Researcher: The target is a DUF6883 domain-containing protein from Lichenibacterium.

Target sequence: MAVVTHLGIDPPKVTHYLLDLTSPQGRGKATFFLARGFSRDRPEEFALALVRQAFAGWPGDSLTVPDAVKHRITGPIACPDGTKPTILTVWYIADGDTTAMLTTARPGRFKGV

Starting minibinder sequence: MPPKLTKEAKSLLKLKYPKAKEIIERLNKGEKPTESDILTLMYYYSIVTILVQFFGGKEVKWYYKKFRKWYKKLIKKIEKQEEEEEEEEEE

Folding the sequences together gives this model.
């Protein structure tokens, strides 16, 4: 139970990336999550679903990188359309910090999506 | 202008805060935290953090500030206990 005290998500990560069809880098992810019923109008519902997915598998696959740790969690996310597809979430915590922040979320396996 | 806190989010705050408070009161009486206690507190703290990040607002900020300050004290208490136990084992 080392350093992490809680998870966080910057709202622009949701509203301007993961649920944003106009983001070139996020469009594929946004297509997936929006099709599951998540909405930019209620971005906090998506953020909470991501946190629940992460806690179901925490601390996941931990990878030490320069000056930080990444936690990679593969597991189901509960979606508004009633499905629970497997996704990967990645959480980053810098040395000396206590908050792990979401870097990305995506379908976990392309065959099992 | 910050988005309005939803009815569902308000219910979550009220439900999760009493559970966290019960755990911390037991720990403040001197009980050692279990892994389950720590994960539960981590989870609740994360929920409150998300709500602050997406809503703001006085009610959400009150829950966040209270829990953040209190959780920091708990972590320091746990770290002191671990240091004291390591010193006793070396003797």
């Amino acid at each position: 139970m080392a350093v992490v005290t809680h998870l966080g998500i910057d709202p622009p990560k949701v509203t301007h990336y993961l649920l944003d069809l106009t983001s070139p880098q996020g469009r594929g992810k946004a297509t997936f999550f929006l099709a599951r019923g998540f909405s930019r109008d209620r971005p906090e519902e998506f953020a909470l679903a991501l946190v629940r997915q992460a806690f179901a598998g925490w601390p996941g696959d931990s990878l030490t990188v320069p000056d930080a740790v990444k936690h990679r969690i593969t597991g189901p996310i509960a979606c508004p359309d009633g499905t629970k597809p497997t996704i990967l979430t990645v959480w980053y915590i810098a040395d000396g910090d206590t908050t792990a922040m979401l870097t990305t979320a995506r379908p976990g396996r392309f065959k099992g999506v | 202008m910050p988005p309005k806190l939803t009815k569902e989010a308000k219910s979550l705050l009220k439900l999760k805060y009493p559970k966290a408070k019960e755990i911390i009161e037991r720990l403040n009486k001197g009980e050692k935290p279990t892994e389950s206690d720590i994960l539960t507190l981590m989870y609740y703290y994360s929920i409150v953090t998300i709500l602050v990040q997406f809503f703001g607002g006085k009610e959400v900020k009150w829950y966040y500030k209270k829990f953040r300050k209190w959780y920091k004290k708990l972590i320091k208490k746990i770290e002191k206990q671990e240091e004291e136990e390591e010193e006793e084992e070396e003797e």

Modeller: All structures and binding outcomes here are predictions, with no measurements behind them.

Researcher: What happens with Y to V at position 43 and I to V at position 47, both in the binder's second helix?

Modeller: Predicted affinity decreases. Y43 lies against target V51, R52 and F55 and hydrogen-bonds to R52, while valine reaches only F55. Position 47 still meets target L48. The pose shifts, and binder L39 settles against target F55. The lost tyrosine contacts are a plausible cause, though neither mutation is isolated.

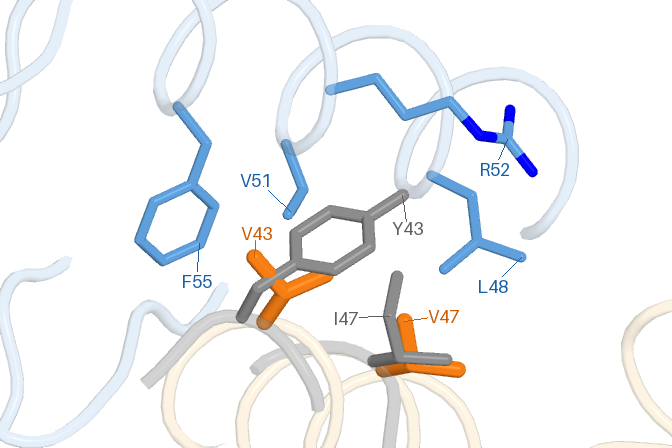
Y to V at 43 and I to V at 47, with old side chains gray, new ones orange, and target L48, V51, R52 and F55 blue. Dashes in these pictures mark polar contacts in a single prediction; only those that persist from model to model count as bonds in the text.

Researcher: From the starting design again, what about I to A at position 50 and Y to K at position 71?

Modeller: Predicted binding is greatly reduced, and no reliable pose emerges. I50, in the second helix, nestles among target G8, I9, A47, L48 and V51, a largely nonpolar patch that alanine would probably underfill. Y71, in the third helix, rests on target T5, and its replacement may also matter.

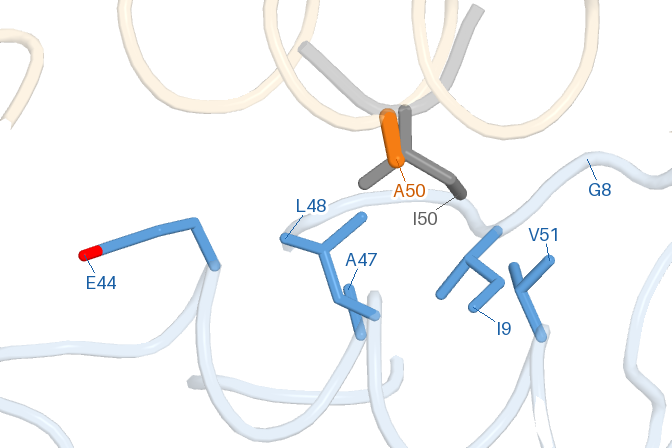
I to A at 50, with target G8, I9, A47, L48 and V51.

Researcher: And Y to T at position 43 with T to S at position 49?

Modeller: The calculation disfavors this mutant. Threonine at 43 keeps target F55 but loses V51 and R52, probably because it is too short. Serine at 49, also in the second helix, only grazes target H6, where threonine sat firmly. Binder M42, I50 and F54 lose some contact too.

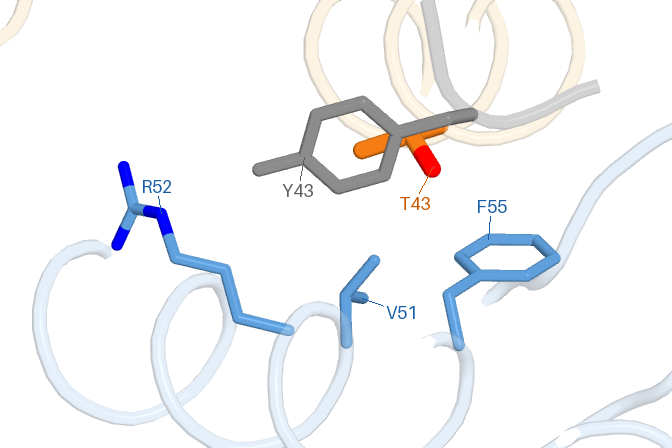
Y to T at 43, with target V51, R52 and F55.

Researcher: How about S to A at position 46 and L to V at position 51, both in the second helix?

Modeller: They are predicted to be strongly deleterious, leaving the binder's placement uncertain. S46 sits against target L7 and F55 and hydrogen-bonds to the L7 backbone, which alanine's side chain cannot do. Binder L51 only brushes target L48, so I suspect the missing hydroxyl more.

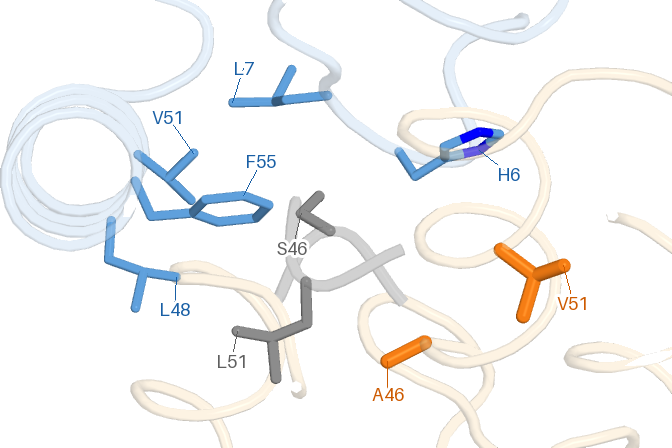
S to A at 46 and L to V at 51, overlaid on the earlier pose, with target L7, L48 and F55.

Researcher: What do M to Q at position 42 and Y to A at position 71 do?

Modeller: Predicted binding is essentially unchanged, so the starting design remains the running best. M42, in the second helix, contacts target V4, T5, F55 and W58. Glutamine keeps T5 and F55, loses W58 and hydrogen-bonds to the V4 backbone. Binder A71 still meets target T5, and binder I75 picks up target T98. Gains and losses may cancel.

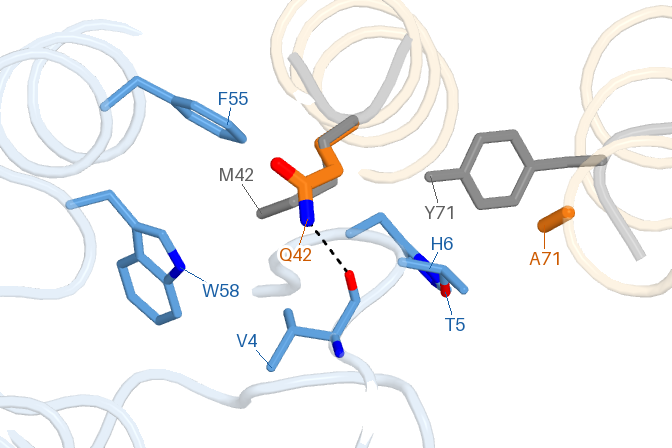
M to Q at 42 and Y to A at 71, with target V4, T5, F55 and W58.

Researcher: What about L to F at position 12, in the first helix, with Y to W at position 43?

Modeller: This pair is predicted to weaken binding. L12 skims target L48 and R52, whereas phenylalanine makes no lasting contact. Tryptophan at 43 retains only target F55, losing V51 and the hydrogen bond to R52. That suggests a large aromatic ring cannot simply stand in for tyrosine.

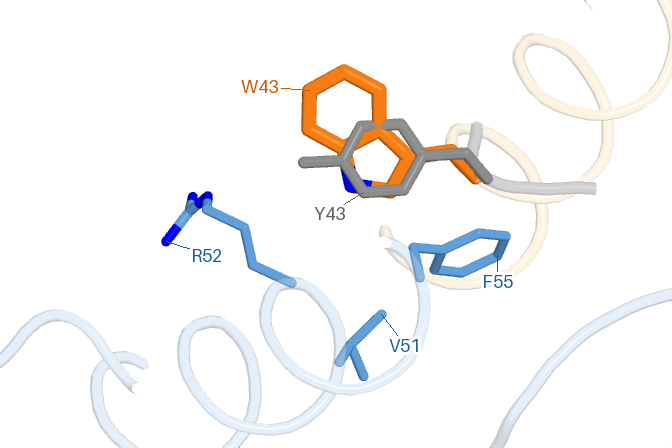
Y to W at 43, with target V51, R52 and F55.

Researcher: And K to Y at position 16, in the first helix, with L to M at position 39, in the second?

Modeller: Predicted affinity increases, and this mutant becomes the running best. K16 has no steady partner, while tyrosine lightly touches target R52. L39 only grazes target F55, but methionine lies against both F55 and W58, although binder Y43 loses target V51. A flexible, nonpolar chain suits those aromatic rings, and removing a positive charge near R52 could also help.

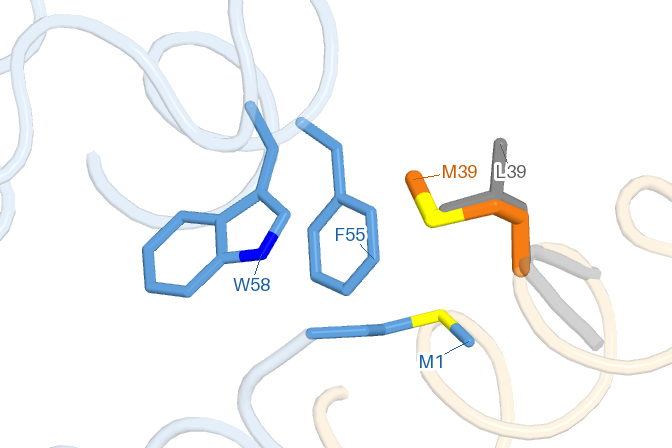
L to M at 39, with target F55 and W58.

Researcher: With Y16 and M39 carried forward, what about I to K at position 50 and Y to F at position 71?

Modeller: Predicted affinity decreases sharply, with no dependable pose. Lysine would bring a charge into the nonpolar patch around target I9, L48 and V51, which is generally costly. Phenylalanine keeps the ring that rested on target T5, so position 50 is the likelier cause.

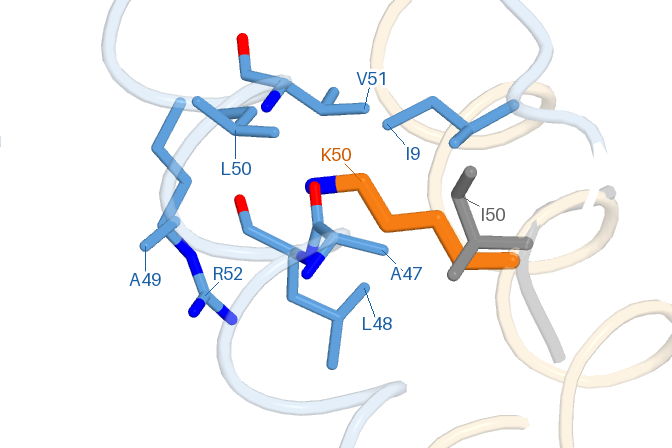
I to K at 50, overlaid on the earlier pose, with target I9, A47, L48 and V51.

Researcher: How does Y to R at both positions 43 and 45 fare?

Modeller: It is heavily disfavored by the calculation. Arginine at 43 keeps target F55 but replaces the hydrogen bond to target R52 with a nearby like charge, which probably repels. At 45, also in the second helix, arginine keeps target H6 but loses T5. Binder M39, I50 and Q53 shed contacts as well.

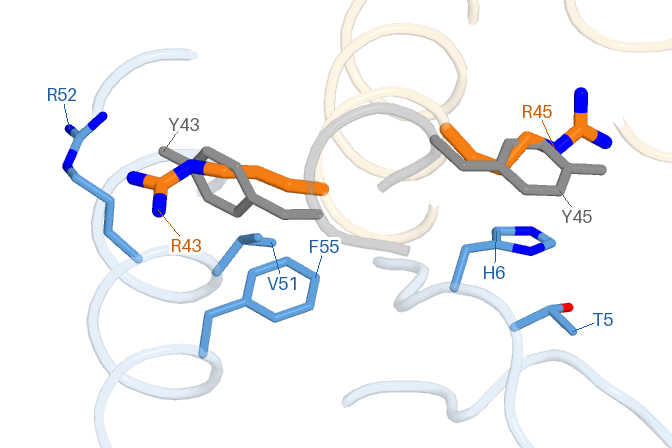
Y to R at 43 and 45, with target T5, H6, R52 and F55.

Researcher: What about L to E at position 12 and M to V at position 39?

Modeller: Predicted binding is reduced. Glutamate turns a faint contact with target R52 into a salt bridge, but the shorter valine loses target W58 and hardly reaches F55. Binder Q53 also loses packing against target G8 and I9. The salt bridge apparently does not offset these losses.

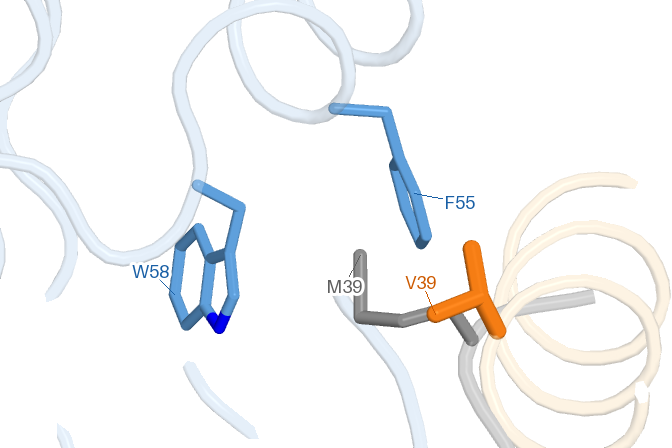
M to V at 39, with target F55 and W58.

Researcher: And Y to K at position 43 with Q to S at position 53?

Modeller: The combination is predicted to be deleterious. Lysine keeps target F55 but loses R52. Q53, in the second helix, lies along target G8, I9 and P11 and hydrogen-bonds to the I9 backbone, whereas serine retains only P11. Binder F54 loses target I9 too. Either missing hydrogen bond could contribute.

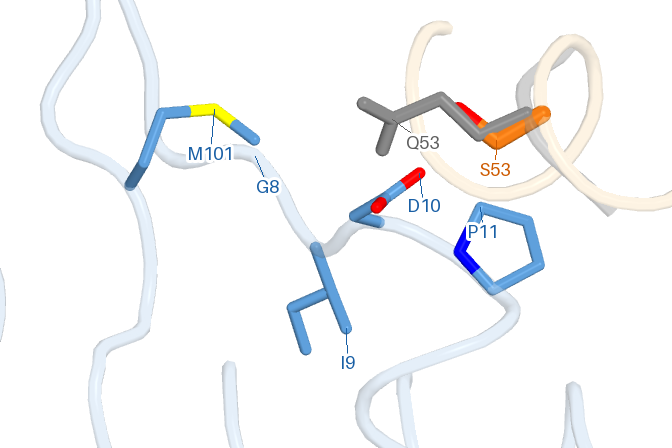
Q to S at 53, with target G8, I9 and P11.

Researcher: What happens with I to F at position 47 and I to Q at position 50?

Modeller: Predicted affinity decreases greatly, and the pose is unresolved. Phenylalanine may crowd target L48, while glutamine puts a polar amide in the patch that I50 fills. Alanine, lysine and glutamine at 50 all accompany large predicted losses, suggesting a need for nonpolar bulk, though each has a companion mutation.

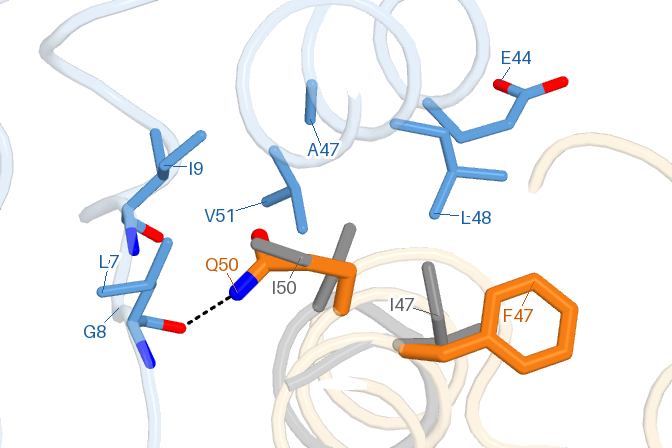
I to F at 47 and I to Q at 50, with target I9, A47, L48 and V51.

Researcher: How about Y to Q at position 45 and Q to E at position 53?

Modeller: The calculation disfavors them. Glutamine at 45 gains a hydrogen bond to target H6 but loses T5. Glutamate at 53 keeps only target P11, and the I9 backbone bond disappears, perhaps because glutamate lacks glutamine's hydrogen-bond donor. Binder I50 and F54 also lose target G8 and I9, respectively.

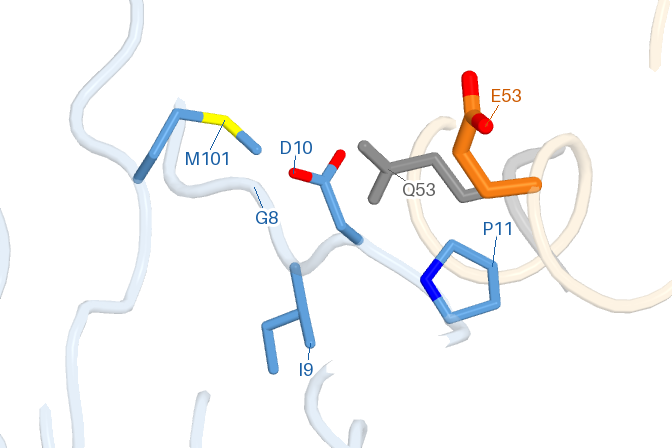
Q to E at 53, with target G8, I9 and P11.

Researcher: And M to Q at position 42 with F to Y at position 54, in the second helix?

Modeller: This mutant is predicted to strengthen binding and becomes the running best. Glutamine keeps target V4, T5 and F55, gives up L7 and W58, and hydrogen-bonds to the T5 backbone. Tyrosine keeps target P11, P43 and E44 but loses I9, V14 and A47. Binder Y43 regains target V51, while binder M39, I50 and Q53 lose some packing. The new hydrogen bond may help, but the contacts do not fully explain the gain.

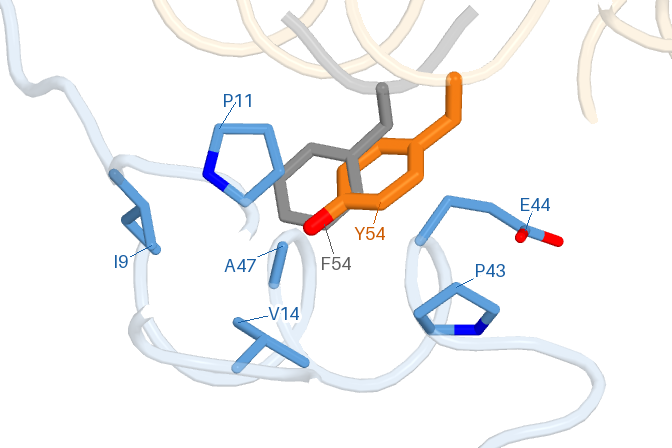
F to Y at 54, with target I9, P11, V14, P43, E44 and A47.

Researcher: Keeping Q42 and Y54 too, what about Q to F at position 53 and F to Y at position 55, in the following loop?

Modeller: Predicted binding is much reduced. Phenylalanine at 53 still meets target P11, but its side chain cannot hydrogen-bond to the I9 backbone. Tyrosine at 55 stays against target E44 and adds a hydrogen bond to it, while binder M39 loses target F55. As with serine and glutamate at 53, losing the backbone bond is a plausible cost.

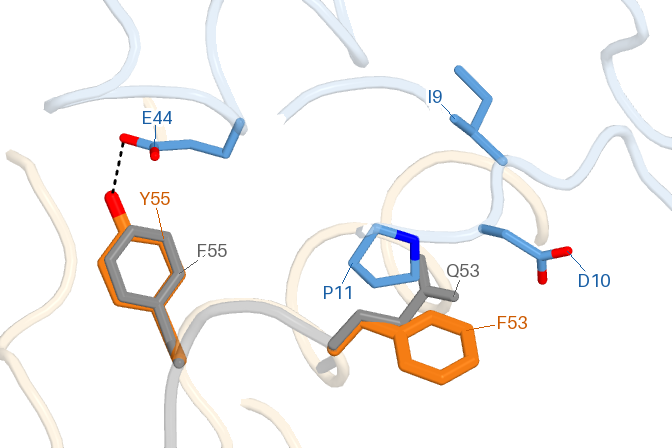
Q to F at 53 and F to Y at 55, with target I9, P11 and E44.

Researcher: What do T to S at position 49 and Y to A at position 71 do?

Modeller: They are predicted to be neutral, and neither is kept. Either residue at 49 only skims target H6. In the running best, Y71 lies against target V4 and H6 and hydrogen-bonds to the H6 side chain and backbone, whereas alanine meets just T5. New contacts may compensate: binder M39 reaches target W58, and binder I75 and I78 reach target V3.

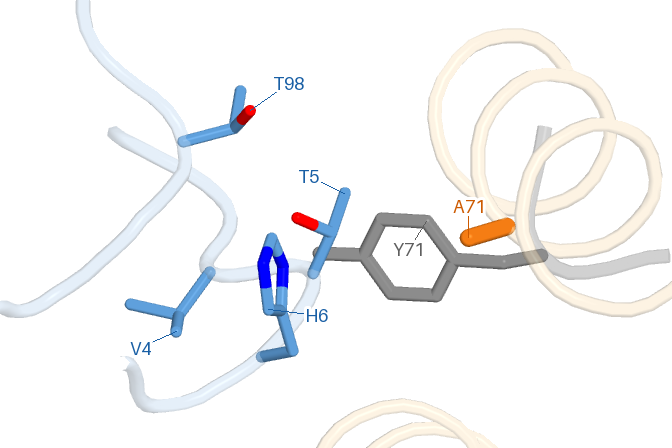
Y to A at 71, with target V4, T5 and H6.

Researcher: And Y to T at position 54 with F to N at position 55?

Modeller: This is predicted to weaken binding severely, and no trustworthy pose is found. Y54 covers target P11, P43 and E44, and binder F55 also leans on E44. Small polar side chains probably cannot replace those broad rings, though the two effects are inseparable here.

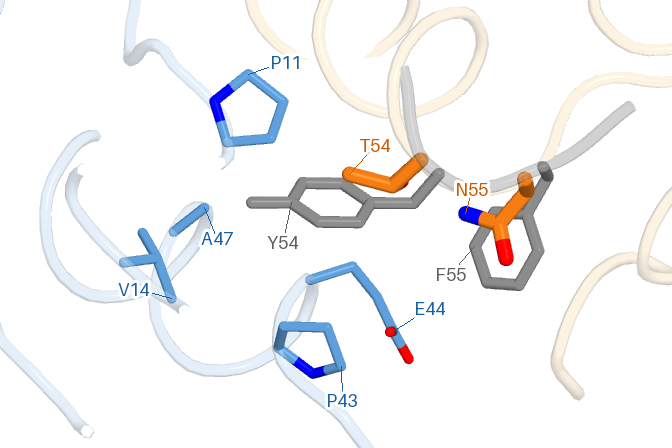
Y to T at 54 and F to N at 55, overlaid on the earlier pose, with target P11, P43 and E44.

Researcher: What about Q to I at position 42 and E to K at position 82, in the third helix?

Modeller: Predicted affinity decreases, so the running best stands. Isoleucine keeps target T5 and F55 but loses V4 and the T5 backbone bond. Lysine brushes target V3, where glutamate had no steady contact, and binder M39 regains target W58. A branched side chain may fit position 42 less well than glutamine or methionine, but the charge reversal could also contribute.

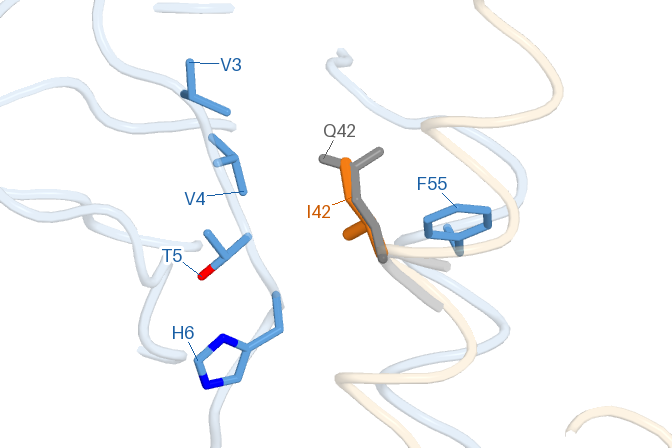
Q to I at 42, with target V4, T5 and F55.

Researcher: Which design is best overall?

Modeller: The one with K to Y at position 16, L to M at position 39, M to Q at position 42 and F to Y at position 54. Its predicted binding is greatly improved over the start, and its modelled interface is confident.

Final sequence: MPPKLTKEAKSLLKLYYPKAKEIIERLNKGEKPTESDIMTLQYYYSIVTILVQYFGGKEVKWYYKKFRKWYKKLIKKIEKQEEEEEEEEEE

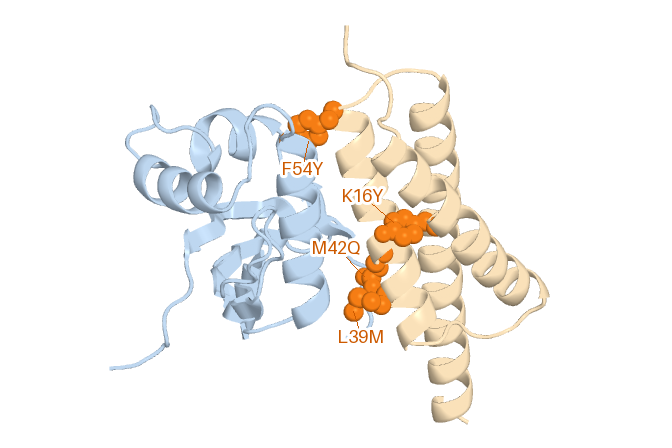
The final complex, with the target pale blue, the binder pale orange and side chains that differ from the start as orange spheres.

Researcher: What does this target want from a binder?

Modeller: The predictions favor an interface carried by the binder's second helix, though paired mutations make each position's role an inference. Nonpolar bulk suits I50, against target I9, A47, L48 and V51, with I47 alongside on L48. Tyrosine suits 43, meeting target F55 and hydrogen-bonding to R52. Q42, S46 and Q53 supply polar groups for the target backbone at T5, L7 and I9. Methionine at 39 reaches target F55, Y45 covers target H6, and rings at 54 and 55 cover the area around target P11, P43 and E44. Binder positions 49 and 71 appear more tolerant.

The predictions disfavor small, polar or charged residues at 50, replacing Y43, especially with arginine beside target R52, removing the backbone hydrogen bonds, and shrinking both 54 and 55. They also suggest that a new salt bridge or hydrogen bond need not repay contacts lost elsewhere.